# Replacements in a minibinder against a bacterial cupin

The target was a bacterial cupin type-2 domain-containing protein.

Target sequence: MPKPIINIADVELGPRPPGFAPSGSAAERFDARMGFIGPRVGAQKLVYNITAVPPGKRAFPFHNHRVNEEMVFVLQGTGEVRIGESVYPIRPGDVIALPTGGKESAHQITNTGAEELRYLAVSTKLSPEIAEYPDSGKFGVLAEFGADSEGKAQRFVFVGRADASLDYWEGE

Starting binder sequence: GPEDASDYLRSDFAAFPSAASDPKAHAKLGKKYKVKLEDGVLSFSLTDENLYEYAQDLPEELKK

Modelled complex:
Amino acid sequence: MPKPIINIADVELGPRPPGFAPSGSAAERFDARMGFIGPRVGAQKLVYNITAVPPGKRAFPFHNHRVNEEMVFVLQGTGEVRIGESVYPIRPGDVIALPTGGKESAHQITNTGAEELRYLAVSTKLSPEIAEYPDSGKFGVLAEFGADSEGKAQRFVFVGRADASLDYWEGE
Amino acid sequence: GPEDASDYLRSDFAAFPSAASDPKAHAKLGKKYKVKLEDGVLSFSLTDENLYEYAQDLPEELKK
């Protein structure tokens, strides 16, 4: 049983695994190191991570969640959070509510400062999840089904364009 | 580490299918990890360790 306590100073941050890392020209705008806390302390229904973003970068595309609510606590550095059509400056100690919704709830944190921006992100981890990416007209689906006796978790992942929707009866 | 793989997936899942849908990546890694790609849909049943290994093995070729 893991100890249910860790100091964030002891959370090692690392680069995304290659399969999650930005590709092509996106690498010019997106970069982050991350450290996940939950698995080390026995989290069950929440995801906890520390995200570190270098100057001028973003960790994630502008996006909203339909199922999972997030909260962000800014630990160090400064920047901005875009939420819907608004942009807010952020600084250490700020707490950001990121409830579920459509594109009016979409968000993106950008390091507009000169030093590394670090924040704690907490999210529910309900399945299935739908994320939407209003800037690029995409959506994604992740469905997870519980792990079997060997620890294998069944997953279904799809990313598509919103404008590719089909008539339900087409081909029937 | 391997124990974090599912949380990476939950954070970045939309990035994962694009990298995994590359024909070269699928031919090499999909068979090894039994990841199924049909009509743009990825489906798989992996442990946290295998998911981490798959994410580490996904082709750097998409970045070349």

Every structure and binding change described here came from computer prediction, with nothing measured at the bench.

## Y to F at position 8

We swapped Y to F at position 8, and predicted binding ended up far weaker. From the binder's first helix, the tyrosine had rested against target R16, P17, F20, M34 and F36. Phenylalanine lacks only the hydroxyl, yet the mutant could not be placed reliably. That suggested the hydroxyl mattered, though the contacts showed no hydrogen bond to explain why.

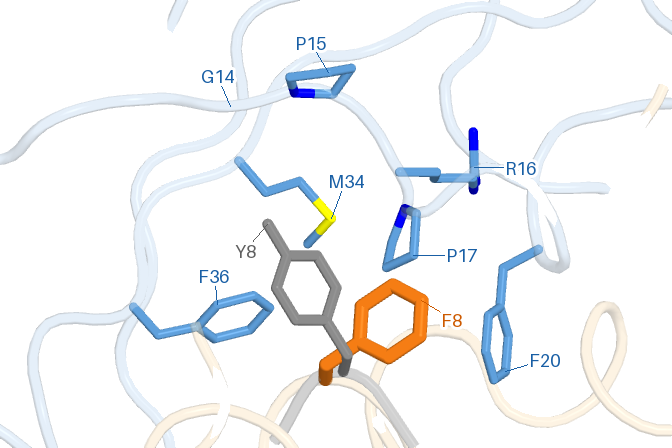
Y to F at position 8, old side chain gray and new orange, with target residues including F20, M34 and F36 in blue. Each close-up shows one of several predicted models, with close polar atoms joined by dashes; only those that persist from model to model count as bonds in the text.

## A to I at position 14, L to F at position 58

With A to I at position 14 and L to F at position 58, binding was expected to decrease. Binder A14 had touched target Y133, while L58 had no regular partner. The mutant's placement was uncertain. Branched isoleucine may have crowded Y133, but either replacement could have been responsible.

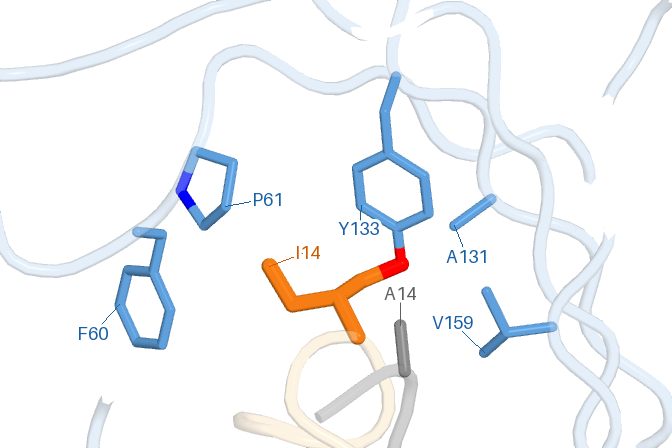
A to I at position 14, near target A131, Y133 and V159.

## D to H at position 4, F to Y at position 44

Together, D to H at position 4 and F to Y at position 44 reduced predicted affinity. Binder D4 had leaned on target F36, and F44 had paired its backbone with target R155 while contacting V157. A hydroxyl might have suited that greasy spot poorly, but no dependable bound structure emerged to tell us.

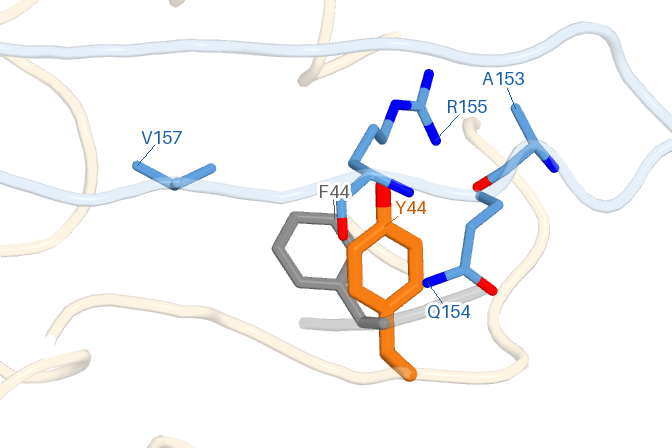
F to Y at position 44, overlaid on the earlier pose, beside target R155 and V157.

## P to A at position 17

Thanks to P to A at position 17, the modelled interaction was greatly reinforced. The binder's proline had touched target V157 and V159, and alanine kept only V157. Elsewhere, binder Q56 reached the target's own P17.

Those small shifts hardly explained the gain. Proline lacks the backbone hydrogen that helices use for bonding, so alanine plausibly steadied the first helix. This mutant became the working design.

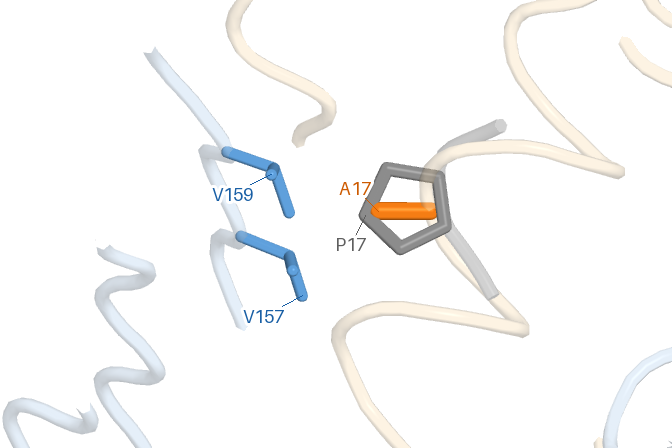
P to A at position 17, beside target V157 and V159.

## V to W at position 41, L to V at position 42

Swapping V to W at position 41 and L to V at position 42 gave a stronger predicted binder. Both sat on the binder's second strand, alongside a target strand. Valine 41 had touched target F156 and F158, and tryptophan added V141 and V157. Position 42 kept its backbone hydrogen bond to target V157 and now nestled against it too.

The broad ring probably covered this hydrophobic patch better, although neither replacement was tried alone. We carried both forward.

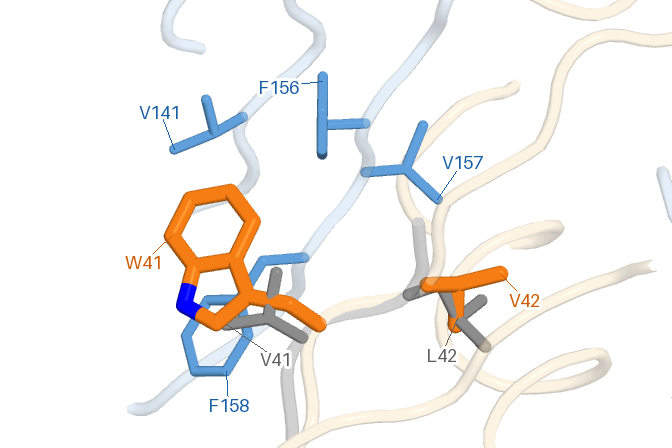
V to W at position 41 and L to V at position 42, with target V141, F156, V157 and F158.

## Q to M at position 56, P to G at position 59

Once Q to M at position 56 and P to G at position 59 were in, binding was expected to increase. In the binder's third helix, glutamine had touched target P17, whereas methionine covered both P17 and P18, a reasonable match for nonpolar rings. Position 59, previously without a lasting contact, grazed target P18 and G19. Either replacement might have helped, and both joined the working design.

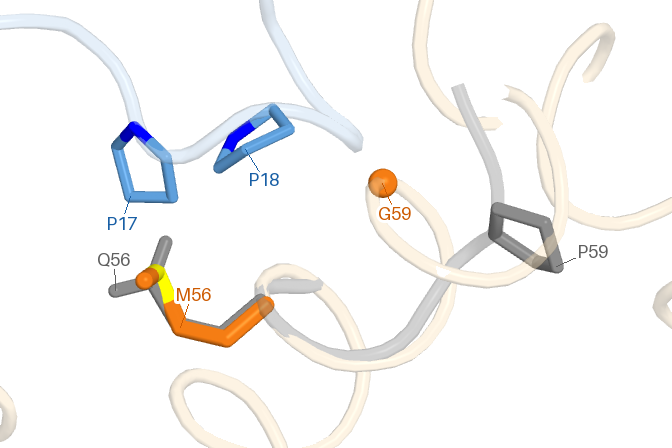
Q to M at position 56 and P to G at position 59, near target P17 and P18.

## F to W at position 16, D to Y at position 48

F to W at position 16 with D to Y at position 48 sharply reduced computed affinity. Tryptophan still met target F20, and tyrosine skimmed target R155, where aspartate had made no stable contact. However, binder L9 lost both those partners, so the larger rings may have disturbed their neighbour.

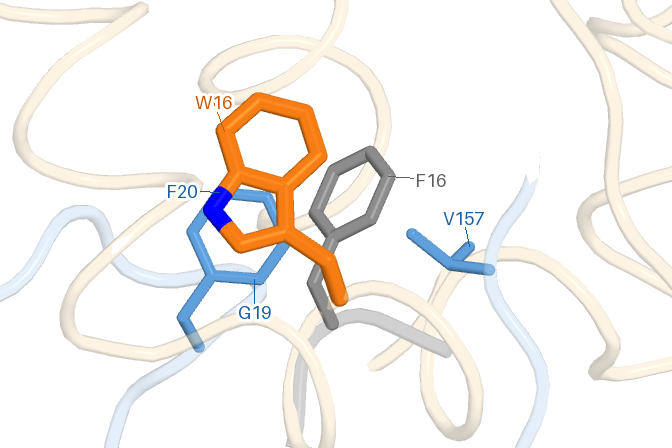
F to W at position 16, with target G19, F20 and V157.

## D to Q at position 4

After D to Q at position 4, the predicted interaction was essentially undisturbed. Glutamine stayed against target F36 and hydrogen-bonded to its backbone, while salt bridges from binder positions 3 and 4 to target R40 disappeared. Gain and loss perhaps cancelled, and we kept aspartate.

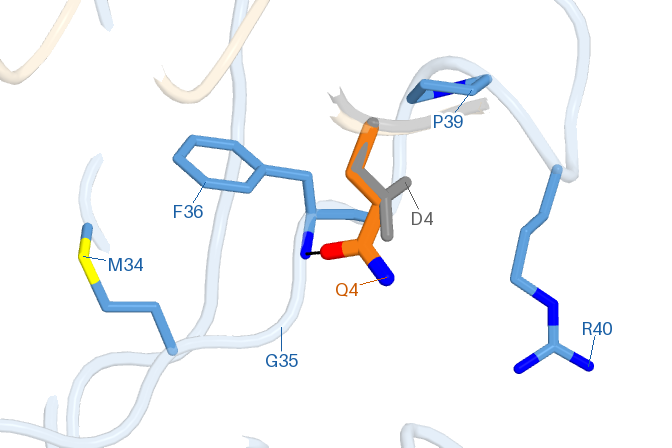
D to Q at position 4, near target F36 and R40.

## L to E at position 9, A to R at position 55

Swapping L to E at position 9 and A to R at position 55 left a much weaker predicted binder, with no trustworthy placement. Leucine had sat among target F20, L142 and R155. Alanine had also touched F20 and shared a backbone hydrogen bond with target G19. Charges were probably unwelcome around that aromatic ring, though we could not separate the two replacements.

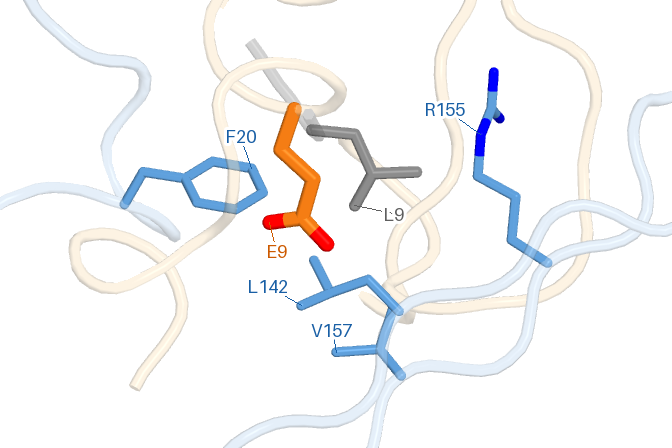
L to E at position 9, among target F20, L142 and R155.

## D to N at position 7

With D to N at position 7, binding was expected to stay about level. Asparagine, similar in shape but neutral, retained target F36 and V47 and let go of P39. The charge seemed dispensable, and the working design stayed as it was.

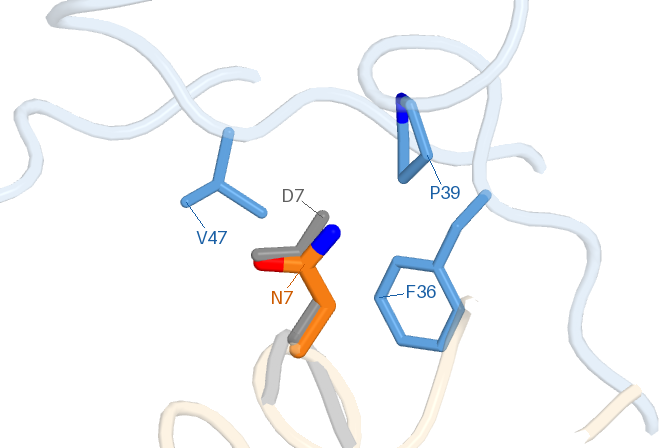
D to N at position 7, with target F36, P39 and V47.

## W to I at position 41, S to Q at position 45

Combining W to I at position 41 with S to Q at position 45 lowered modelled affinity. Isoleucine held target F156 and F158 but lost V141 and V157. In the binder's loop, glutamine added a hydrogen bond to target D148, apparently too little to offset the reduced hydrophobic cover.

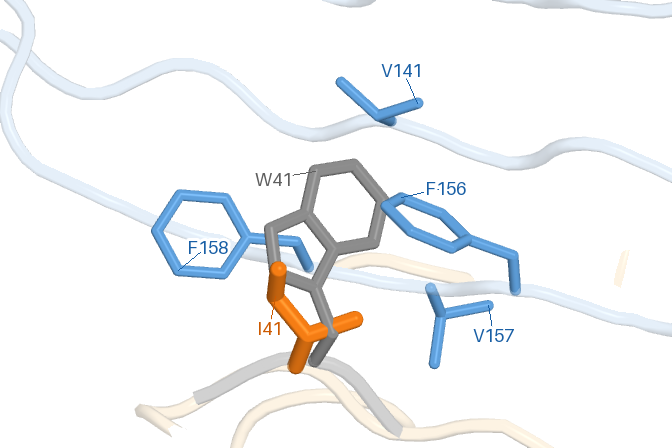
W to I at position 41, with target V141, F156, V157 and F158.

## D to E at position 4, M to N at position 56

D to E at position 4 and M to N at position 56 left the computed interaction about as strong. Glutamate traded the salt bridge with target R40 for a hydrogen bond to the F36 backbone. Asparagine only brushed target P17 and P18, suggesting that methionine's closer fit was not essential. Neither replacement was kept.

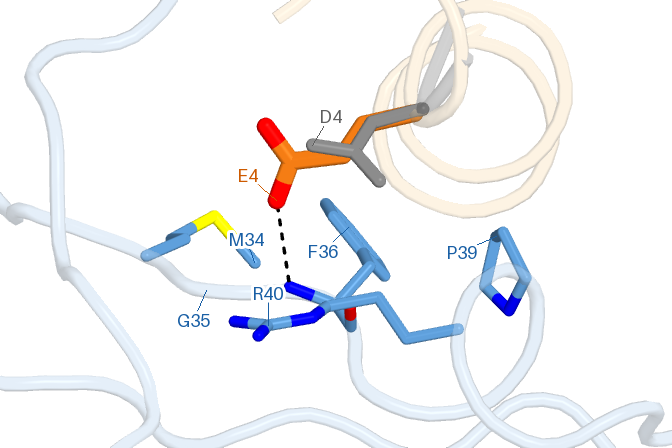
D to E at position 4, near target F36, P39 and R40.

## F to R at position 16, A to L at position 17

We swapped F to R at position 16 and A to L at position 17, and modelled binding ended up far weaker. Position 16 still touched target F20, but binder L9 no longer did. Alanine had by now contacted target V157, F158 and V159, whereas leucine reached only V159. Charge beside F20, bulk against the strand, or both may have shifted the helix.

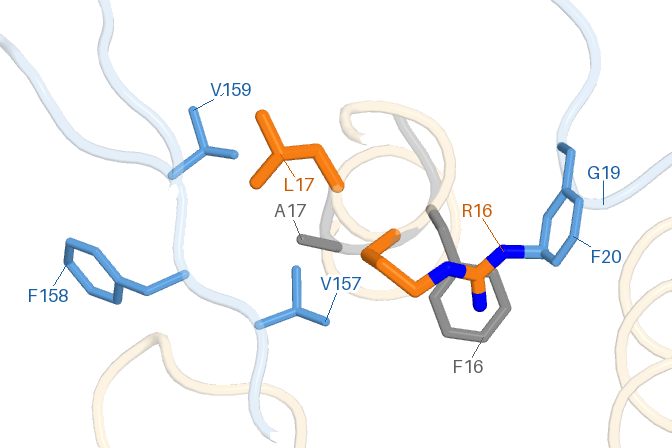
F to R at position 16 and A to L at position 17, near target F20, V157 and V159.

## T to W at position 47, L to K at position 51

Given T to W at position 47 and L to K at position 51, binding was expected to fall steeply. Threonine had lain against target K152, and leucine had just reached target R155. The mutant found no convincing bound arrangement, so crowding by tryptophan and repulsion between lysine and R155 remained guesses.

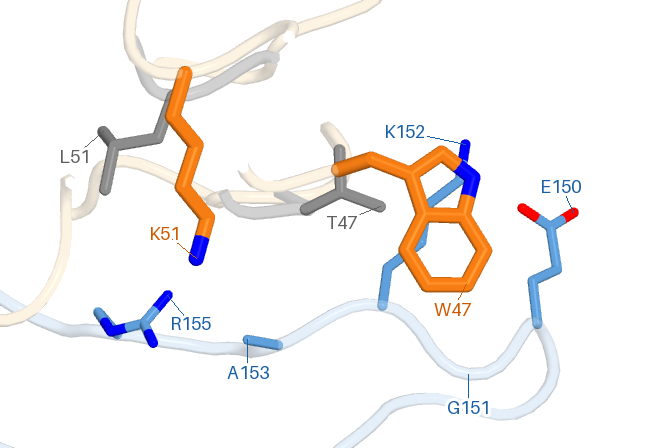
T to W at position 47 and L to K at position 51, near target K152 and R155.

## Y to N at position 8, L to G at position 46

Y to N at position 8 plus L to G at position 46 was predicted to reduce affinity. Asparagine kept target P17, F20 and F36 but lost R16 and M34. Where leucine had made only glancing contacts, glycine's backbone hydrogen-bonded to target A153 and R155. Losing tyrosine again looked costly, though a floppier binder loop could have contributed.

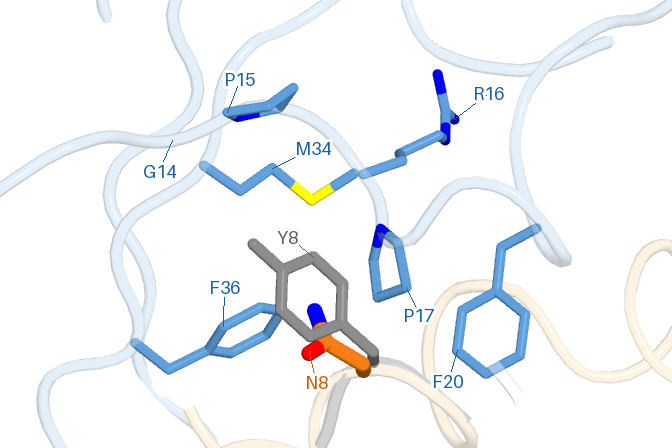
Y to N at position 8, with target R16, P17, F20, M34 and F36.

## S to N at position 45

With S to N at position 45, the modelled interaction held roughly steady. Asparagine stayed on target Q154 and exchanged serine's hydrogen bond to the target K152 backbone for simple contact with that residue. The bond appeared optional, and serine remained in the working design.

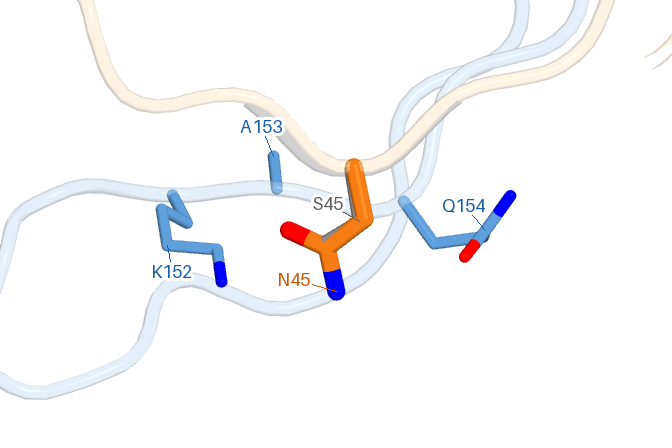
S to N at position 45, beside target K152, A153 and Q154.

## W to V at position 41, V to L at position 42

Swapping W to V at position 41 and V to L at position 42 produced a weaker predicted binder. With these starting residues restored, the backbone bond to target V157 survived, but position 41 lost target V141, and both positions lost their snug fit against V157. Side-chain coverage thus seemed to add something beyond strand pairing.

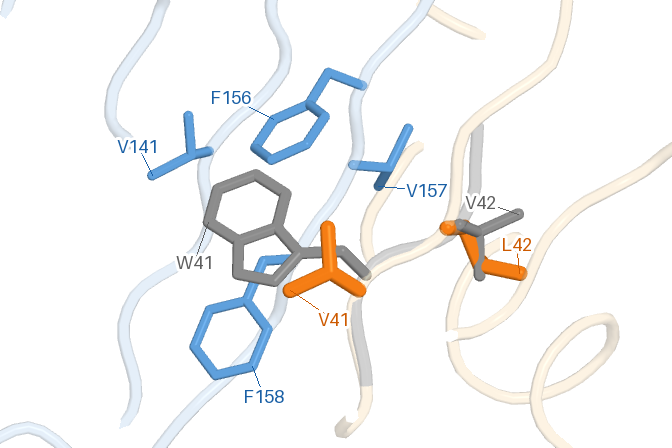
W to V at position 41 and V to L at position 42, with target V141, F156, V157 and F158.

## The overall design and what the target favored

The best design combined P to A at position 17, V to W at 41, L to V at 42, Q to M at 56 and P to G at 59. It was predicted to bind far better than the start, with a confidently modelled interface.

Final binder sequence: GPEDASDYLRSDFAAFASAASDPKAHAKLGKKYKVKLEDGWVSFSLTDENLYEYAMDLGEELKK

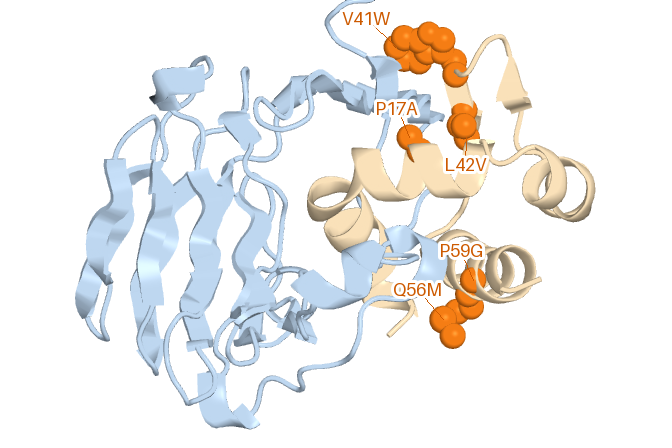
The whole final complex, target pale blue and binder pale orange, with side chains that differ from the start as orange spheres.

The predictions favored a binder helix presenting Y8, L9 and F16 around target F20, with small alanines at 14 and 17. Binder F13, never varied, lay against target V141 and L142. They also favored a strand paired with target R155 and V157, with W41, accompanied by V42, spreading over the hydrophobic patch. M56 and G59 helped as a pair, while binder positions 4, 7 and 45 tolerated similar polar residues.

The clearest things to avoid in the binder were proline at 17 and phenylalanine at 8. On the evidence of paired replacements only, the predictions also discouraged smaller side chains at 41, extra bulk at 14, 16, 17 or 47, and new charges near target F20 or R155.